The site on this target, a HicB family antitoxin of a type II toxin-antitoxin system from Parahaliea, poses a problem of mixed chemistry. Hydrophobic side chains lie among many acidic ones, spread over a helix, strands and loops, so a binder has to cover nonpolar surface without stranding the carboxylates beside it. All structures and binding effects described here are model predictions, and none is an experimental finding.

The target sequence is: MIKMMEVNGFRATVDYDPDIEMFRGEFVGLNGGADFFSDSVKGLKREAERSLKEFIAVCEERGLPVKKDYSGRFNVRVDPQLHEEAVQVARAAGISLNKLVEKALEHELKDSA

The starting binder, a nanobody numbered sequentially along its chain, is: DVQLVESGGGLVQPGGSLRLSCAASESLLRFHAMAWYRQGPGEQRELVAVIFSPGKAKYADSVKGRFTISRDNAKNMVYLLMSNLRPEDTAVYYCNRYGGSPWGQGTQVTVSS

Backbone model:
């Protein structure tokens, strides 16, 4: 059972690891990675706060941004037929291919939430 | 980036002791639970010990009471103190963040009569 939690504006995945009999959390969207563990739900929140504080402190010491920086630019490779269809649909809708892809991603991510 | 170097292995008599060392990057050691694993000849790699924070650790049943995992964040080191060694402890020992990859070369421990 995987859940998300929020800690001071940052999100982390949470699940139970039966191999070590511990709750495990792992932050998403950090400029790096950090995890935290506890044998109780109350302790997990405390460990999440401690782990995040440590990560932020190191970033500050090193002059690094805390959150992962995403430019909004990335490359994909898709089936050529899908590519052709996407161009056609974008033209018919009066939008750029970039905008069509952005809308498609927004739709898929909303359904995955 | 591989940021782990294991050392301290060797040949030891049954009942003897060894201390394994793992030089780890600050980002691995300060932000993750750290673990020692081992792999004997023809066996799958298995968890030996995991340390979540100073003083909080879990051990495989086969090594409880004999092995101690520790970390020194100031020196960027993780240790495995092995006491009362048995021939069954013979293996290549690996250090990593808990659940991590890729693996380093490891350090060989041989317990031989």
């Amino acid at each position: 059972m995987i859940k998300m939690m929020e800690v001071n504006g940052f999100r982390a995945t949470v699940d139970y690891d039966p191999d070590i009999e511990m709750f495990r959390g792992e932050f998403v969207g950090l400029n790096g990675g950090a995890d935290f563990f506890s044998d109780s739900v109350k302790g997990l929140k405390r460990e999440a706060e401690r782990s995040l504080k440590e990560f932020i402190a190191v970033c500050e010491e090193r002059g690094l941004p805390v959150k992962k920086d995403y430019s909004g630019r990335f490359n994909v490779r898709v089936d050529p037929q899908l590519h052709e269809e996407a161009v056609q649909v974008a033209r018919a809708a009066g939008i750029s291919l970039n905008k069509l892809v952005e809308k498609a991603l927004e739709h898929e991510l909303k359904d995955s939430a | 980036d591989v940021q782990l170097v294991e050392s301290g292995g060797g040949l030891v008599q049954p009942g003897g002791s060894l201390r394994l060392s793992c030089a780890a990057s600050e980002s691995l050691l300060r932000f993750h639970a750290m673990a020692w694993y081992r792999q004997g000849p023809g066996e799958q790699r298995e968890l030996v010990a995991v340390i979540f924070s100073p003083g909080k650790a879990k051990y495989a049943d086969s090594v409880k009471g004999r092995f101690t995992i520790s970390r020194d964040n100031a020196k960027n080191m993780v240790y495995l103190l092995m006491s009362n060694l048995r021939p069954e402890d013979t293996a290549v020992y690996y250090c990593n963040r808990y659940g991590g990859s890729p693996w380093g070369q490891g350090t060989q421990v041989t317990v031989s009569s």

Each mutant carries one substitution in the binder and is compared with the parent, the best design up to that point.

Phe31 to His: a worse binder, by prediction. In CDR1, Phe31 rests against the target's Ala34 and helix residues Glu54, Phe55 and Val58, while its backbone hydrogen-bonds to that of target Asp35. Histidine keeps all of this, so the likely cost is a polar ring on a largely nonpolar patch.

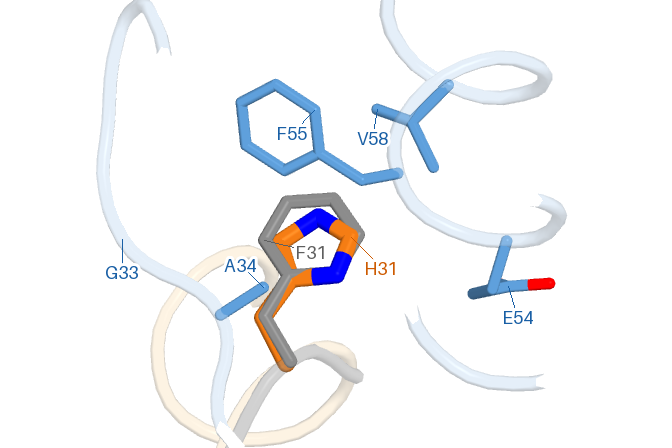
Phe31 to His near target Ala34, Glu54, Phe55 and Val58, with the old side chain gray, the new one orange and target residues blue. Each close-up shows one of several predicted models, with close polar atoms joined by dashes; some don't hold up in repeat predictions, and the text doesn't count them.

Against the parent, His32 to Glu likely ties on predicted binding. This CDR1 histidine lies along target Gly33, Ala34 and Asp35, hydrogen-bonding to the Gly33 backbone and to Asp35. Glutamate keeps its contact with Gly33 but sits near the like charges of target Glu26 and Asp35. The binder also loses salt bridges to the helix, while Ser27 and Tyr98 gain hydrogen bonds to target Arg62 and Arg24. These may compensate, though the tie is not clearly explained.

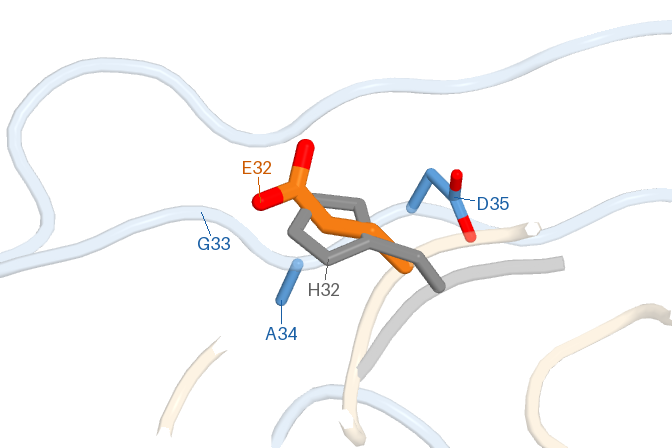
His32 to Glu beside target Gly33, Ala34 and Asp35.

Phe31 to Trp raises a flag for a predicted affinity loss. The indole lies on target Gly33, Ala34 and Asp35, giving up the helix, and binder Arg30 takes over the backbone bond to Asp35. The larger ring probably does not fit where phenylalanine sits.

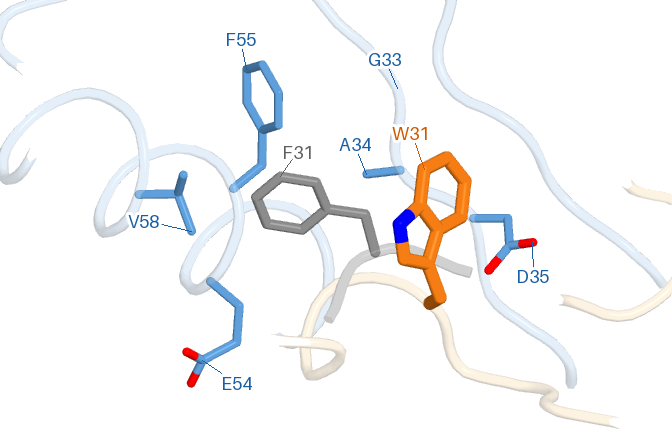
Phe31 to Trp with target Gly33 to Asp35 and helix residues Glu54, Phe55 and Val58.

The Ala33 to Lys mutant behaves as a severely compromised binder in the model. In the parent, this CDR1 alanine touches target Phe37 and hydrogen-bonds through its backbone to Asp35. The mutant cannot be placed with confidence, so it has no contacts to interpret, but a long side chain plausibly lacks room here.

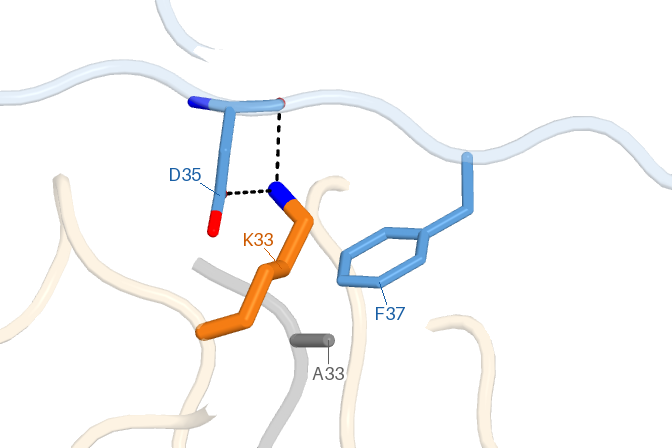
Ala33 to Lys near target Asp35 and Phe37.

His32 to Lys yields a binder predicted to grip the target far less firmly than the parent does. Lysine leaves target Gly33 and Ala34, extends along Asp35, Phe36, Phe37 and Ser51, and forms a salt bridge with Glu54. Meanwhile binder Phe31 loses its Ala34 contact and its backbone bond to Asp35, and Arg30 loses its own bridge to Glu54. The new charge pair seems to come at the expense of the loop's seating.

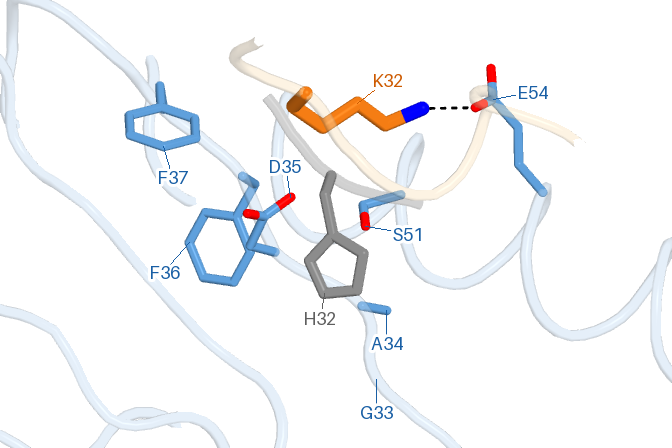
His32 to Lys among target Gly33 to Phe37, Ser51 and Glu54.

Phe31 to Tyr: a much worse binder, according to the model. Tyrosine retains the backbone bond and the contacts with target Ala34, Phe55 and Val58, but not Glu54, and binder His32 loses its bond to target Gly33. These changes are modest for so large a drop. As with histidine, a polar group may be unwelcome on this patch.

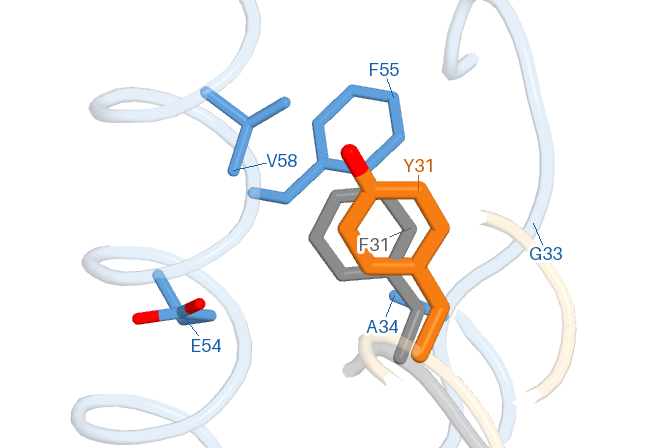
Phe31 to Tyr near target Ala34, Glu54, Phe55 and Val58.

Against the parent, Tyr98 to Ser is expected to lose heavily on binding. This CDR3 tyrosine covers target Asp17, Ile20 and Phe37 and hydrogen-bonds to Asp17, a good match for a spot that is both hydrophobic and acidic. With serine, the model finds no reliable pose, presumably because a hydroxyl alone cannot replace the ring's bulk and reach.

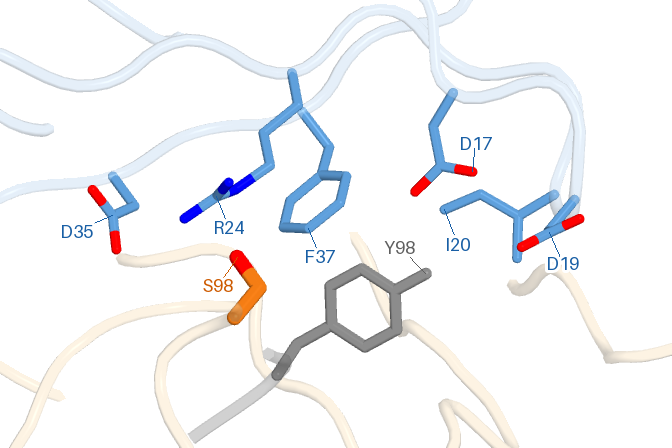
Tyr98 to Ser near target Asp17, Ile20 and Phe37.

Phe31 to Leu is flagged as making little difference to predicted affinity. Leucine touches target Glu54 and Phe55 but loses Ala34, Val58 and the backbone bond to Asp35. Several neighboring contacts also go, while binder Arg30 gains a salt bridge to target Glu61. A tie despite these losses suggests that position 31 mainly needs a nonpolar side chain of moderate size. The parent keeps phenylalanine.

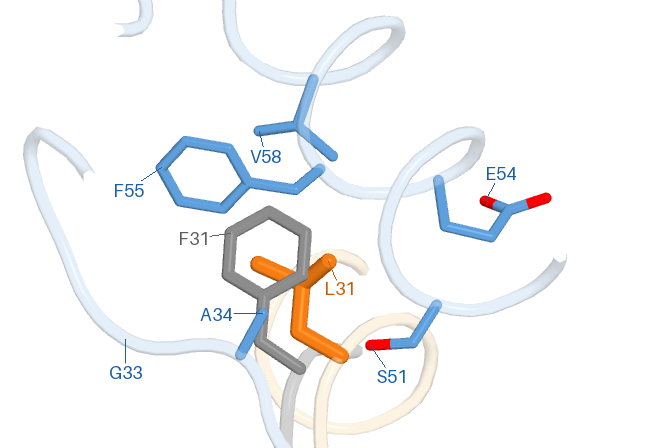
Phe31 to Leu near target Ala34, Glu54, Phe55 and Val58.

The Arg97 to His mutant is modelled as a compromised binder. Arg97, in CDR3, lies close to the like charge of target Arg24, so replacing it might seem helpful. Histidine removes that pairing but makes no lasting target contact, and binder His32 loses its bond to target Gly33. The contacts do not account well for the loss; arginine may support the loop or complement the site's overall acidity.

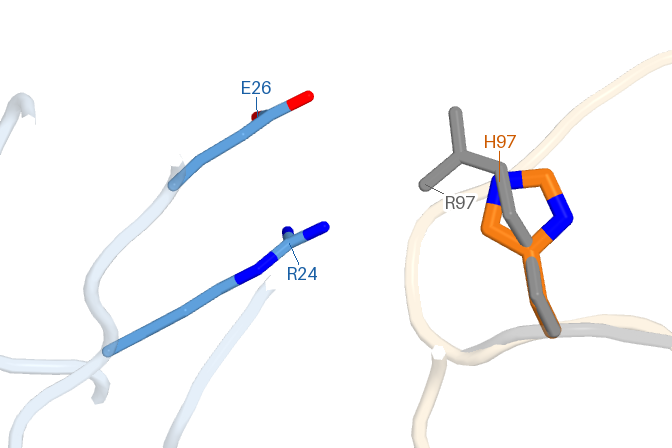
Arg97 to His near target Arg24 and Glu26.

His32 to Asn yields a binder whose computed grip is far weaker than the parent's. No trustworthy pose emerges to replace the one with histidine along target Gly33 to Asp35. Since glutamate is tolerated while asparagine and lysine are not, neither size nor hydrogen-bonding ability gives a simple rule for this position.

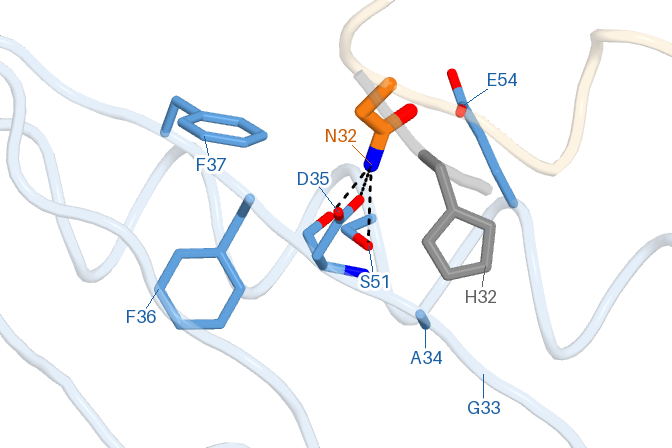
His32 to Asn with target Gly33 to Phe37, Ser51 and Glu54.

Gly99 to Lys: a better binder, by prediction. The CDR3 glycine has no persistent contact with the target, whereas lysine reaches Asp17 and forms a salt bridge. The gain probably comes from adding a complementary charge while neighboring Tyr98 stays in place, and it survives the loss of the bond from binder His32 to target Gly33. This mutant becomes the parent.

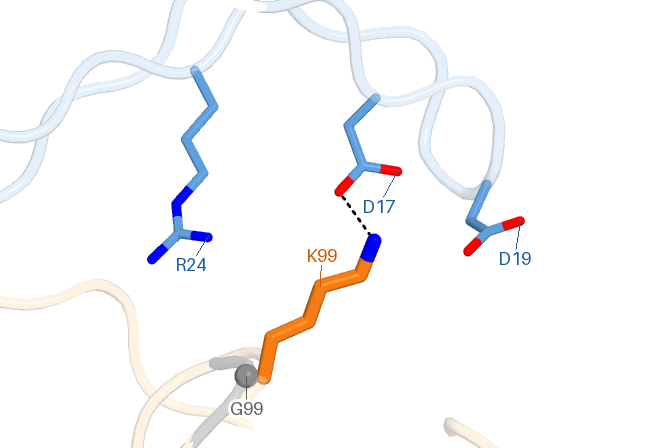
Gly99 to Lys near target Asp17, Asp19 and Arg24.

Against this new parent, Tyr98 to Ser again loses heavily on predicted binding. Serine touches target Phe37 and hydrogen-bonds to Arg24, but the tyrosine's contacts with Asp17 and Ile20 are gone. The pose shifts, and binder Lys58 comes away from target Ile20 and Met22. Lys99 apparently cannot stand in for the ring beside it.

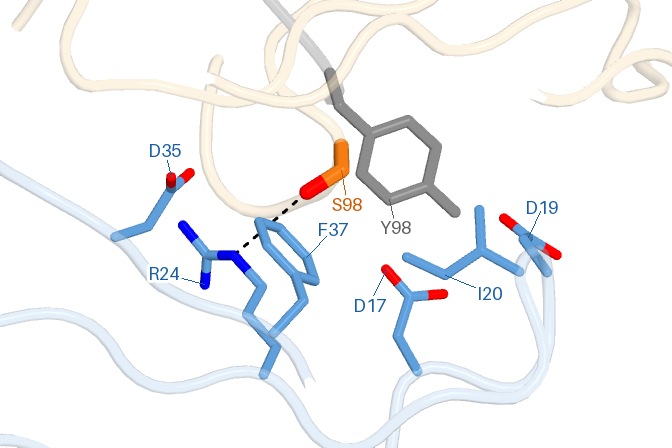
Tyr98 to Ser in the Lys99 background, near target Asp17, Ile20, Arg24 and Phe37.

Pro54 to Ser is flagged for a predicted affinity gain. The CDR2 proline makes no stable target contact, and serine only grazes target Glu47. The larger changes lie elsewhere: binder Ser53 gains a hydrogen bond to the backbone of target Asp35, and His32 regains its bond to Gly33 while easing off Asp35. At target Arg62, a hydrogen bond from binder Ser27 replaces the salt bridge from binder Glu26. Removing proline's constraint may let CDR2 settle against the strand. The parent now carries both Ser54 and Lys99.

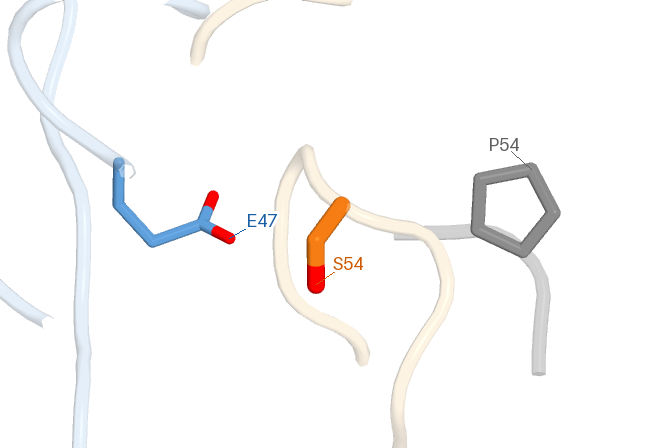
Pro54 to Ser near target Glu47, with the old binder laid onto the new pose.

The Ser101 to Thr mutant behaves in the model much like the parent. Neither residue at this CDR3 position engages the target steadily, so the added methyl has little to act on, and serine stays. The bond from binder His32 to target Gly33 disappears again. Having been lost in better, worse and equivalent mutants, it is a poor guide to outcome.

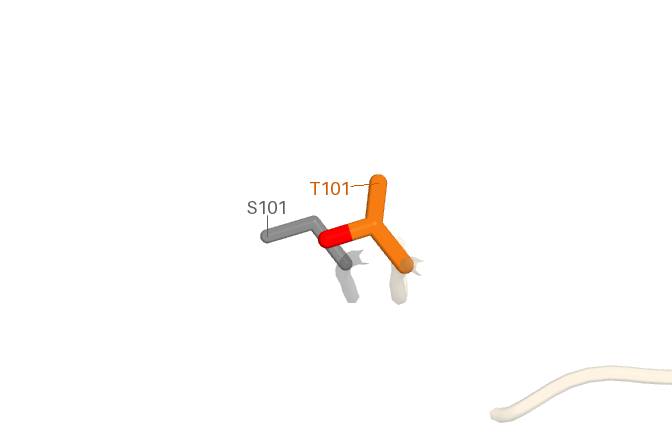
Ser101 to Thr, with no target residue close enough to be drawn.

Tyr98 to Leu yields a binder expected to hold the target less firmly than the parent does. Leucine keeps the contact with target Phe37 but reaches neither Ile20 nor Asp17, and it has no hydroxyl to offer. Its loss is milder than serine's, which suggests that nonpolar bulk does part of the tyrosine's job and that ring and hydroxyl together do it better.

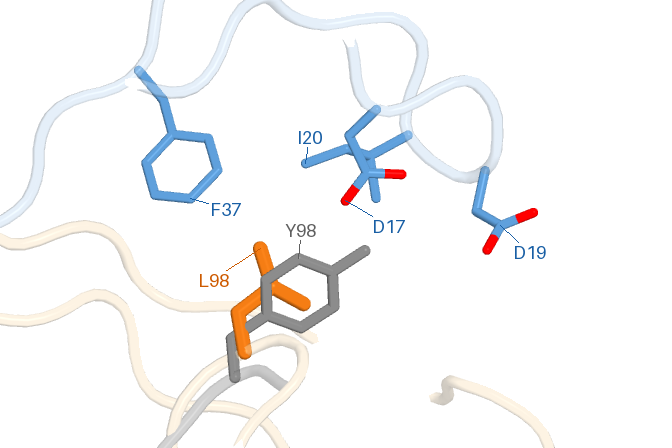
Tyr98 to Leu near target Asp17, Ile20 and Phe37.

Ala33 to Leu: a much worse binder, as modelled. Leucine keeps the backbone bond to target Asp35 and the contact with Phe37, but CDR2 suffers: binder Phe52 leaves target Ile20, and Ser53 loses its bond to the Asp35 backbone. Together with the lysine result, this points to limited space, with extra bulk displacing neighboring contacts.

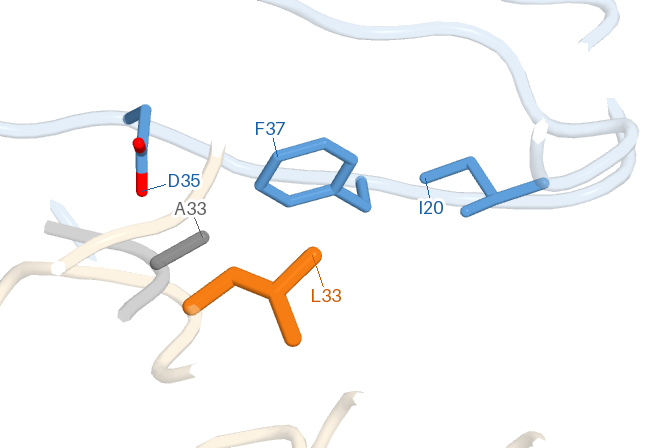
Ala33 to Leu near target Ile20, Asp35 and Phe37.

The best design overall combines Gly99 to Lys with Pro54 to Ser. It is predicted to bind better than the starting nanobody, with a confidently modelled interface in which Lys99 forms salt bridges to target Asp17 and Asp19.

Its sequence is: DVQLVESGGGLVQPGGSLRLSCAASESLLRFHAMAWYRQGPGEQRELVAVIFSSGKAKYADSVKGRFTISRDNAKNMVYLLMSNLRPEDTAVYYCNRYKGSPWGQGTQVTVSS

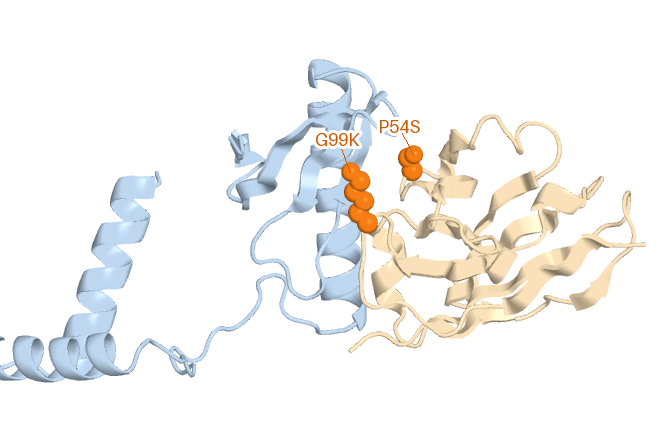
The whole final complex, with the target pale blue, the binder pale orange and the side chains that differ from the start as orange spheres.

The predictions favor a binder that covers both hydrophobic patches and hydrogen-bonds to target Asp35 between them. On the helix side, target Phe55 and Val58 suit phenylalanine at binder position 31, with leucine tolerated and polar or larger rings disfavored. Around target Ile20 and Phe37, Tyr98 supplies both a ring and a hydrogen bond to Asp17, and should not be shortened. Binder Phe52 and Lys58 also lie against this patch, at Met22, but remain untested.

Position 33 is best kept as alanine, and His32 and Arg97 are best retained, avoiding lysine or asparagine at the former and histidine at the latter. The predicted gains come from positions that initially make no steady contact: lysine at 99 to meet the target's acidic Asp17 and Asp19, and serine in place of proline at 54, probably to free CDR2. Added charge is favored where it leaves the existing packing and backbone bonds in place.